Mutations in a minibinder against archaeal translation initiation factor 1A

Target, archaeal translation initiation factor 1A: MAFGKFKDKSKPNKAKVWIGGEEKVVRVKLPRGREVIGIIAQRCGGSRMIVSCMDGKTRNCKVPGRKRRGLWLREGDAIIVEPWEFDDDKGEVLYKYTDNQVLKLKEMGKLTTSDEEF

Starting binder: SEDEYIEKKMILVKFKQFYKKKARIEYERLLKLNGGKGKKKIKKIVRKLYNYYKRLRKKLKYKLFN

This is the structural model for those sequences.
Amino acid sequence: MAFGKFKDKSKPNKAKVWIGGEEKVVRVKLPRGREVIGIIAQRCGGSRMIVSCMDGKTRNCKVPGRKRRGLWLREGDAIIVEPWEFDDDKGEVLYKYTDNQVLKLKEMGKLTTSDEEF
Amino acid sequence: SEDEYIEKKMILVKFKQFYKKKARIEYERLLKLNGGKGKKKIKKIVRKLYNYYKRLRKKLKYKLFN
Repeated sequence: MAFGKFKDKSKPNKAKVWIGGEEKVVRVKLPRGREVIGIIAQRCGGSRMIVSCMDGKTRNCKVPGRKRRGLWLREGDAIIVEPWEFDDDKGEVLYKYTDNQVLKLKEMGKLTTSDEEF
Repeated sequence: SEDEYIEKKMILVKFKQFYKKKARIEYERLLKLNGGKGKKKIKKIVRKLYNYYKRLRKKLKYKLFN
């Protein structure tokens, strides 16, 4: 479970920010276990979407019924995906990052995107 | 079927990922060859390649859904 923990820079789940002149630690939820971070590439109607994941796979993902009412997902949103155990090409949406959290993920090297369009 | 619909969209998403990556590689190659200079001009050149793939994607989309 905890490997490389004595290297302070590996996989931190916290970031320091300045708010109102005070230094505060902002917690950024990180994927655990088999979970991966992904970017929504295409909504497919209903609760299904195509997600480009940081492990290099693009997955057909579904929002679980328990989260459907409270989770508004748009193309370009960063999320946590849990790949299906029996079909790694499919997954389940667990969490949506805010814009501020996305900035922190990029600073931590946990999210890389090519926003450049030519 | 709904599964077929999603599979067709997956093909289009993966095709876009492919040509975005190809364009970025070409941009970086040209920039390196030009000593890190001429970014605006190099972007214009790569945009022509990118736009070519965008037209191909439109044709592919039409084929998949018609």

All structures and binding outcomes described here are computational predictions, and none comes from an experiment.

1. Following mutation of isoleucine 6 to leucine, the binder is predicted to hold the target less tightly than the starting design, which remains the current lead. Ile6, in the binder's first helix, packs against Cys44, Arg48 and Asn60 on the target's strands. Leucine keeps Cys44 and Arg48 but loses Asn60, and binder Met10 loses target Arg59. The two side chains are equally large and nonpolar, so leucine's different branching may fit this site less well.

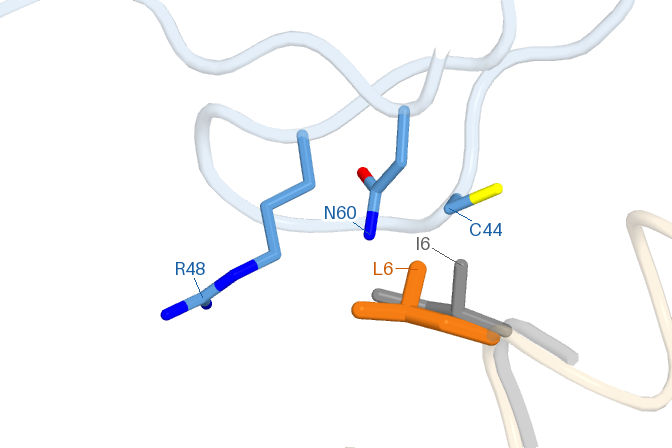
Isoleucine 6 to leucine beside target Cys44, Arg48 and Asn60, with the old side chain in gray, the new one in orange and target residues in blue. The close-ups each come from a single predicted structure, whose polar contacts are dashed; the text counts only contacts that most of the models share.

2. With alanine 23 mutated to tryptophan, the binder likely ranks below the current lead, and the mutation is dropped. Ala23, further along the first helix, packs against Phe118 at the end of the target chain. Tryptophan also touches this ring, but binder Tyr27, a helical turn away, no longer does. The bulky indole probably crowds a site that a methyl group leaves open.

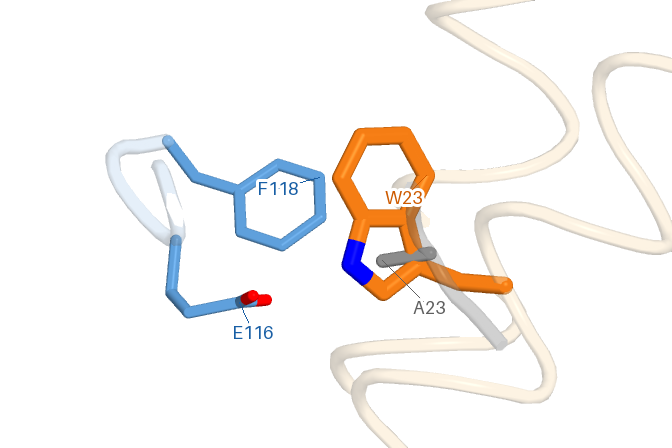
Alanine 23 to tryptophan, with target Glu116 and Phe118.

3. In predicted binding, the valine 13 to aspartate variant is severely impaired, and it is discarded. Val13 of the first helix rests on target Ala41 and Ile50, a nonpolar patch on the strands. With aspartate, the binder cannot be placed on the target with confidence, so no new contacts can be described. A plausible cause is the cost of stripping water from a carboxylate against side chains that offer it no polar partner.

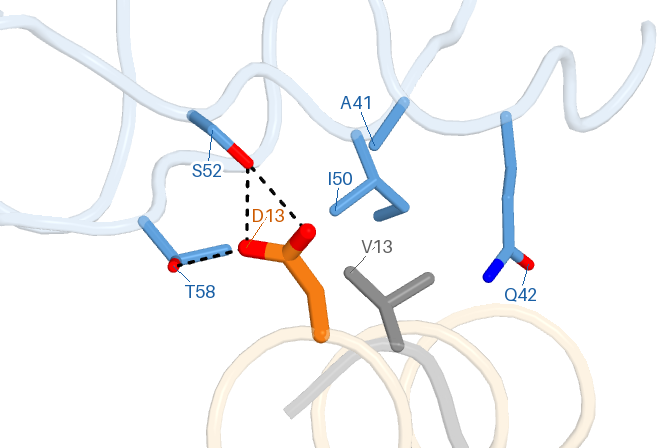
Valine 13 to aspartate, with target Ala41, Gln42, Ile50, Ser52 and Thr58.

4. The lysine 14 to arginine variant, set against the current lead, is a weaker binder in the model and is not kept. Lys14 of the first helix only grazes target Thr58. Arginine packs against that residue, hydrogen bonds to its backbone and forms a salt bridge with target Asp89, while binder Lys9 loses target Cys44. The new polar contacts may come at the expense of how the helix sits, although the contacts alone do not establish this.

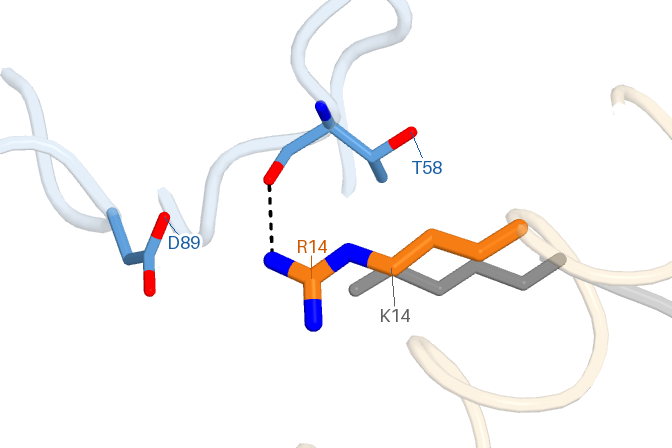
Lysine 14 to arginine, with target Thr58 and Asp89.

5. Following mutation of lysine 9 to glutamate, the binder is expected to hold the target about as tightly as the current lead, which stays in place. Lys9 of the first helix packs against target Gln42 and Cys44 without forming a salt bridge. Glutamate retains only Cys44, which binder Tyr5 now touches too. Since reversing the charge matters so little, the position probably contributes through the carbon portion of its side chain.

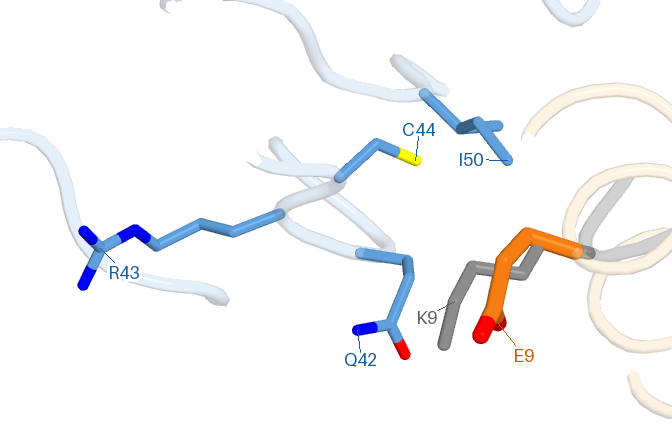
Lysine 9 to glutamate, with target Gln42, Arg43, Cys44 and Ile50.

6. With lysine 9 mutated to leucine, the binder likely ranks above the current lead, and this design takes its place. Leucine packs against the same target residues as lysine, Gln42 and Cys44, while binder Ile6 loses target Asn60. No new partner accounts for the gain. A compact nonpolar side chain may cover this surface at less cost than a flexible, charged one such as lysine or glutamate.

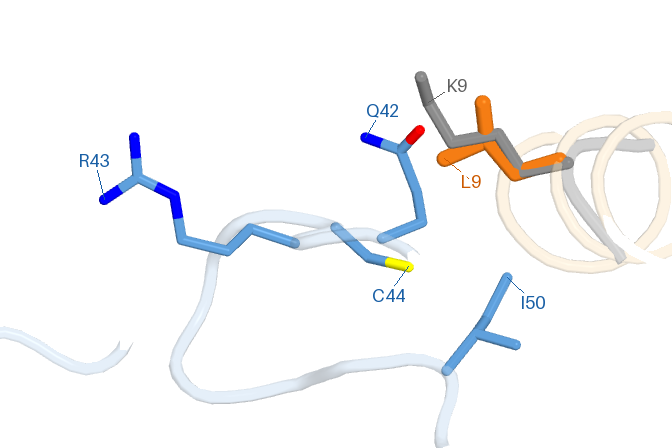
Lysine 9 to leucine, with target Gln42, Arg43, Cys44 and Ile50.

7. Computed binding is essentially unchanged in the tyrosine 62 to lysine variant, so the current lead keeps its tyrosine. The position lies near the end of the binder's second helix, and neither residue makes lasting contact with the target. That separation probably explains why an aromatic ring can be exchanged for a charged chain.

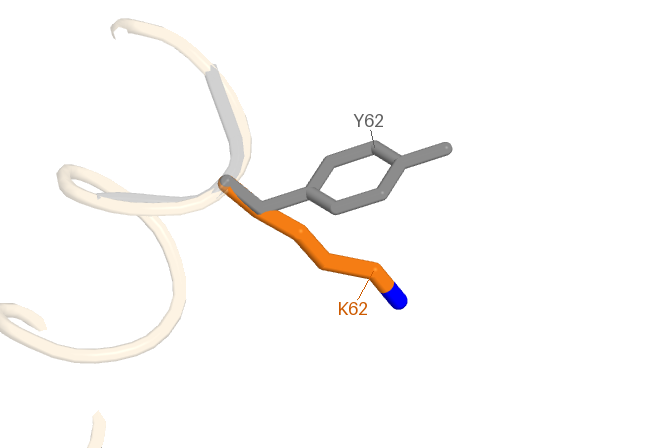
Tyrosine 62 to lysine, with no target residue near enough to be drawn.

8. The arginine 47 to lysine variant is predicted to be about as strong a binder as the current lead, and it is not adopted. Arg47, in the second helix, packs against target Phe118 and hydrogen bonds to its backbone. Lysine does both as well. Each offers a long carbon chain ending in a positively charged hydrogen bond donor, which appears to suffice here.

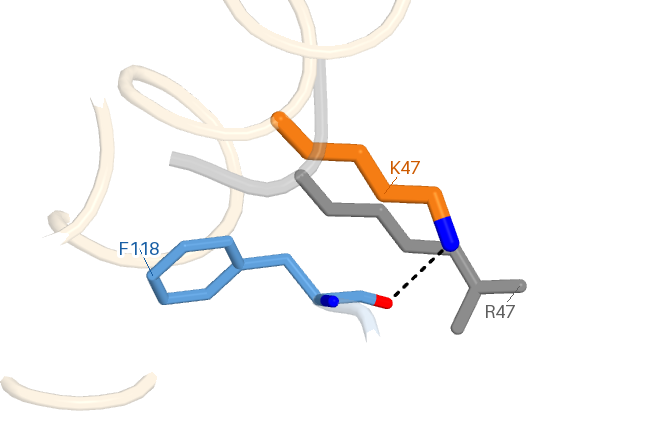
Arginine 47 to lysine, with target Phe118.

9. Following mutation of arginine 24 to leucine, the binder is modelled as holding the target about as tightly as the current lead, and arginine stays. Arg24 of the first helix hydrogen bonds to target Ser114 in the starting design, but in the current lead it forms a salt bridge with target Glu116. Leucine simply packs against Glu116. The salt bridge seems to add little beyond that packing, perhaps because water competes for both charges on this terminal loop.

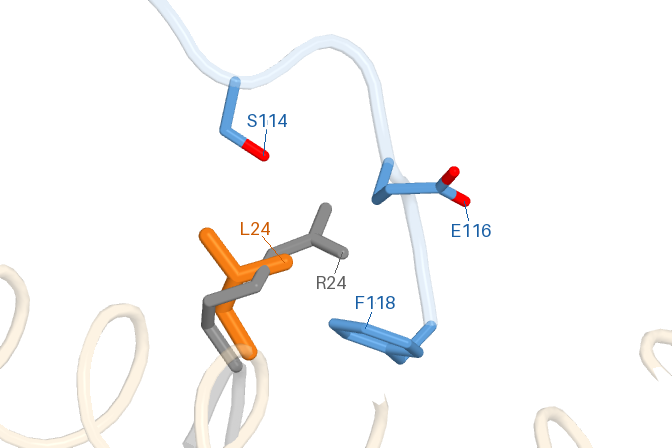
Arginine 24 to leucine, with target Ser114, Glu116 and Phe118.

10. With lysine 22 mutated to leucine, the binder is predicted to rank far below the current lead, and the mutation is rejected. Neither residue at this first-helix position has a steady contact with the target, yet the interface shifts. Binder Leu9 exchanges target Cys44 for Ile50. Binder Arg47 and Tyr50 stop packing against target Phe118, while binder Lys20 begins to pack against it and hydrogen bond to its backbone. The effect appears indirect, possibly through the arrangement of the helices, and the contacts do not reveal its origin.

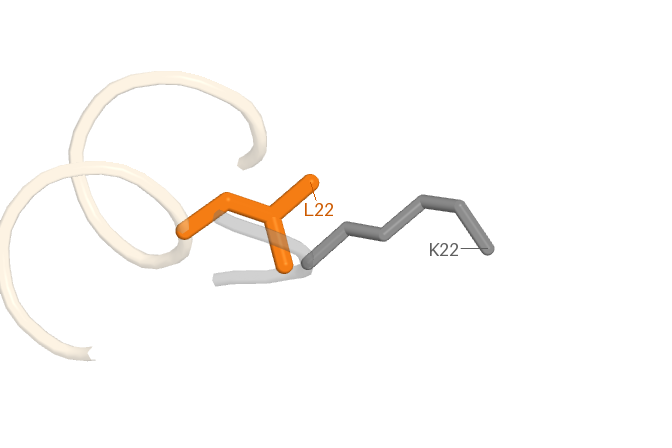
Lysine 22 to leucine, with no target residue within drawing range.

11. In terms of predicted binding, the glutamate 28 to lysine variant is about the same as the current lead, and it is not carried forward. Neither side chain at this first-helix position consistently reaches the target. Binder Arg24 regains its hydrogen bond to target Ser114 without evident benefit, which fits its tolerance of leucine in design 9.

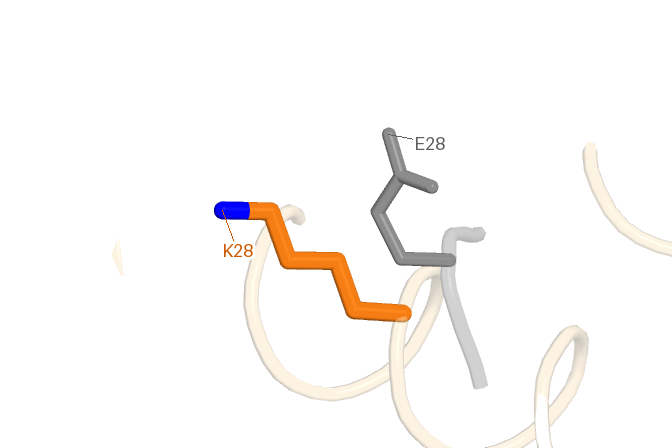
Glutamate 28 to lysine, with no target residue close enough to appear.

12. The isoleucine 6 to aspartate variant, set against the current lead, is predicted to be a stronger binder and becomes the new lead, with Leu9 retained. Ile6 at this stage packs against target Cys44 and Arg48. Aspartate preserves that packing and adds a salt bridge with Arg48 and a hydrogen bond to target Asn60. The site thus seems to reward polar complementarity, which neither isoleucine nor leucine can supply. Unlike at position 13, the carboxylate here has partners to compensate for the water it gives up.

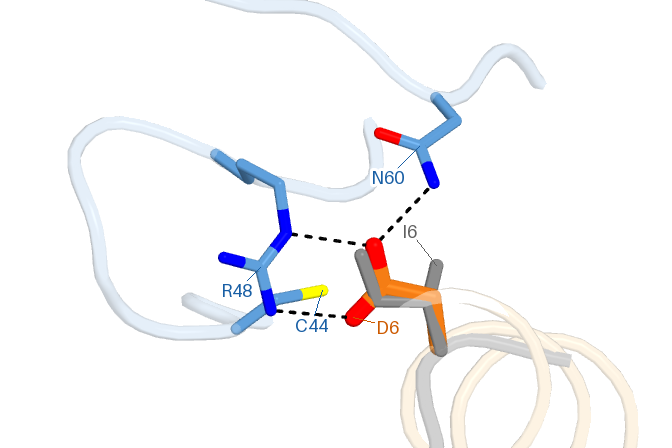
Isoleucine 6 to aspartate, with target Cys44, Arg48 and Asn60.

13. Following mutation of glutamine 17 to asparagine, the binder is expected to hold the target roughly as tightly as the current lead, which keeps glutamine. Gln17 of the first helix hydrogen bonds to target Ser52 and Thr58, whereas the shorter amide reaches only Ser52. Binder Lys14 now packs against Thr58, and binder Val13 loses target Gln42. Either the bond to Thr58 is dispensable or the new packing offsets its loss.

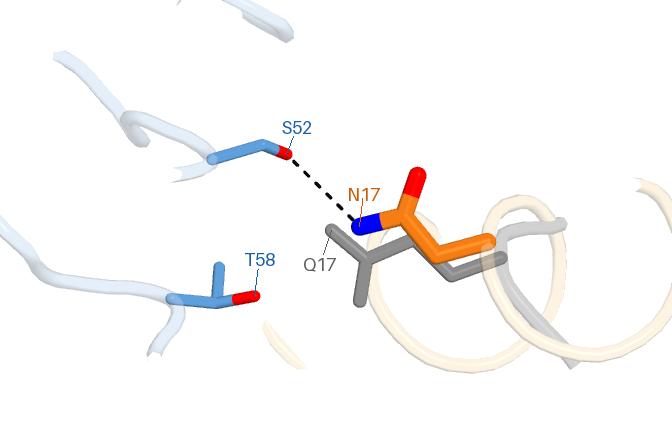
Glutamine 17 to asparagine, with target Ser52 and Thr58.

14. With lysine 20 mutated to leucine, the binder likely ranks alongside the current lead, and the mutation is set aside. Lys20 of the first helix merely brushes target Ser114, and leucine makes similarly slight contact with target Glu116. Binder Lys16 gains a salt bridge with target Glu117. Position 20 seems too peripheral for this exchange to matter much.

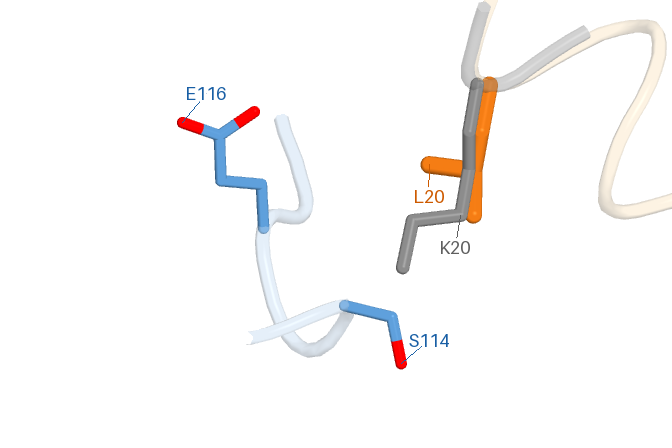
Lysine 20 to leucine, with target Ser114 and Glu116.

15. Modelled binding is greatly impaired in the lysine 16 to leucine variant, so lysine is retained. Lys16 of the first helix has no persistent target contact in the current lead, yet the variant yields no reliable bound arrangement. The salt bridge with target Glu117 in design 14 suggests that this lysine may help attract the target's acidic tail, but the lead's contacts do not explain so large a loss.

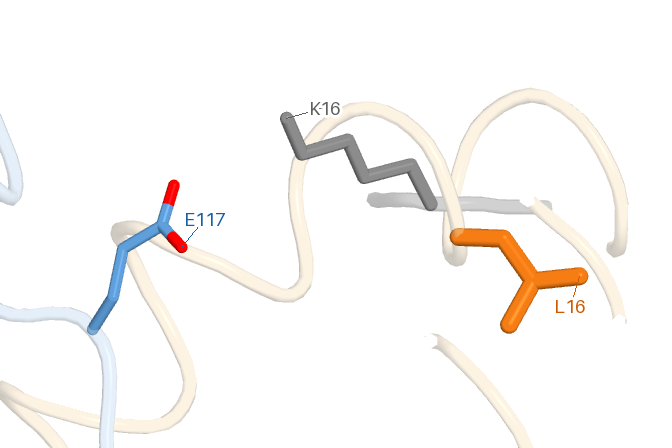
Lysine 16 to leucine, with the variant superimposed on the earlier design's pose and target Glu117 shown.

16. The leucine 9 to tyrosine variant, compared with the current lead, is predicted to be a much weaker binder and is discarded. Leu9 packs against target Gln42 and Cys44, while the tyrosine variant has no confidently modelled position on the target. Lysine, glutamate and leucine are all accommodated here, so the broad, rigid ring may be too large to let the helix settle against the strands.

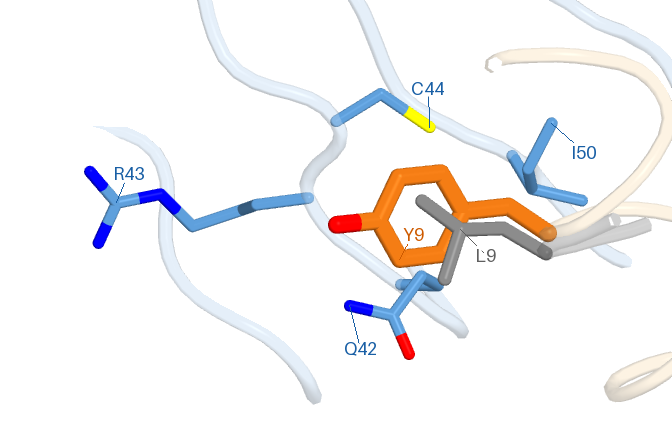
Leucine 9 to tyrosine, with target Gln42, Arg43, Cys44 and Ile50.

17. Following mutation of lysine 43 to leucine, the binder is predicted to hold the target about as tightly as the current lead, which is left as it is. Lys43 of the second helix forms a salt bridge with target Glu116 and packs against target Phe118. Leucine keeps only the packing, and binder Tyr50 gains a hydrogen bond to target Glu117. As at position 24, pairing with Glu116 appears optional, although the new hydrogen bond may compensate.

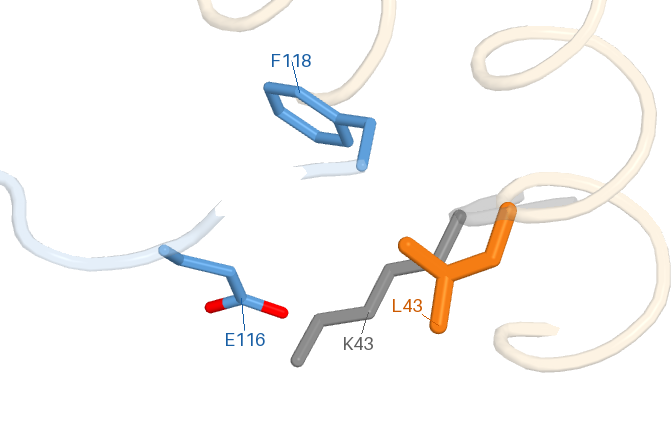
Lysine 43 to leucine, with target Glu116 and Phe118.

The best binder overall is design 12, which carries lysine 9 to leucine and isoleucine 6 to aspartate. Its interface is modelled with confidence, and its predicted binding is far better than that of the starting design.

Final binder: SEDEYDEKLMILVKFKQFYKKKARIEYERLLKLNGGKGKKKIKKIVRKLYNYYKRLRKKLKYKLFN

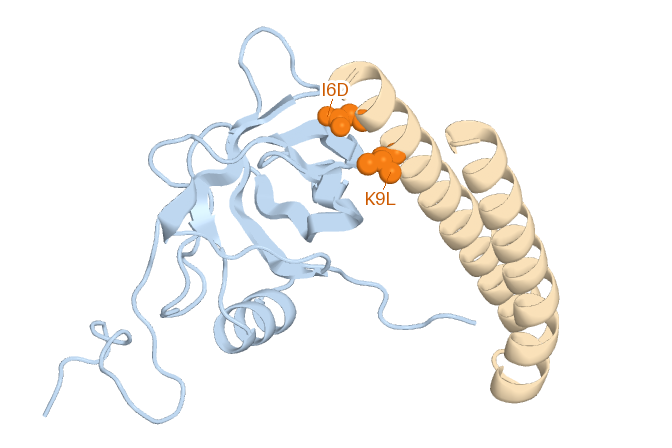
The whole final complex, with the target in pale blue, the binder in pale orange and side chains that differ from the start as orange spheres.

On the target's strands, the predictions favor a helix that matches polar and nonpolar patches in turn. Binder position 6 does best with aspartate, which pairs with target Arg48 and Asn60. Position 9 favors a medium-sized aliphatic side chain against target Gln42 and Cys44, position 13 suits valine over target Ala41 and Ile50, and position 17 accepts either amide near target Ser52. Binder Glu2 also pairs with target Arg48, binder Tyr5 touches target Cys44, and binder Met10 covers target Ile50 and Thr58 to Asn60, although these binder residues are not varied.

At the target's tail, the models enclose Phe118 with binder Ala23, Tyr27, Lys43, Val46, Arg47 and Tyr50. They favor a small residue at position 23, accept lysine or arginine at 47, and tolerate the loss of either salt bridge to target Glu116. They disfavor aspartate at 13, large aromatic rings at 9 and 23, leucine at 6 and arginine at 14. They also favor keeping binder Lys16 and Lys22, where leucine sharply weakens predicted binding even though neither lysine steadily touches the target in the final design.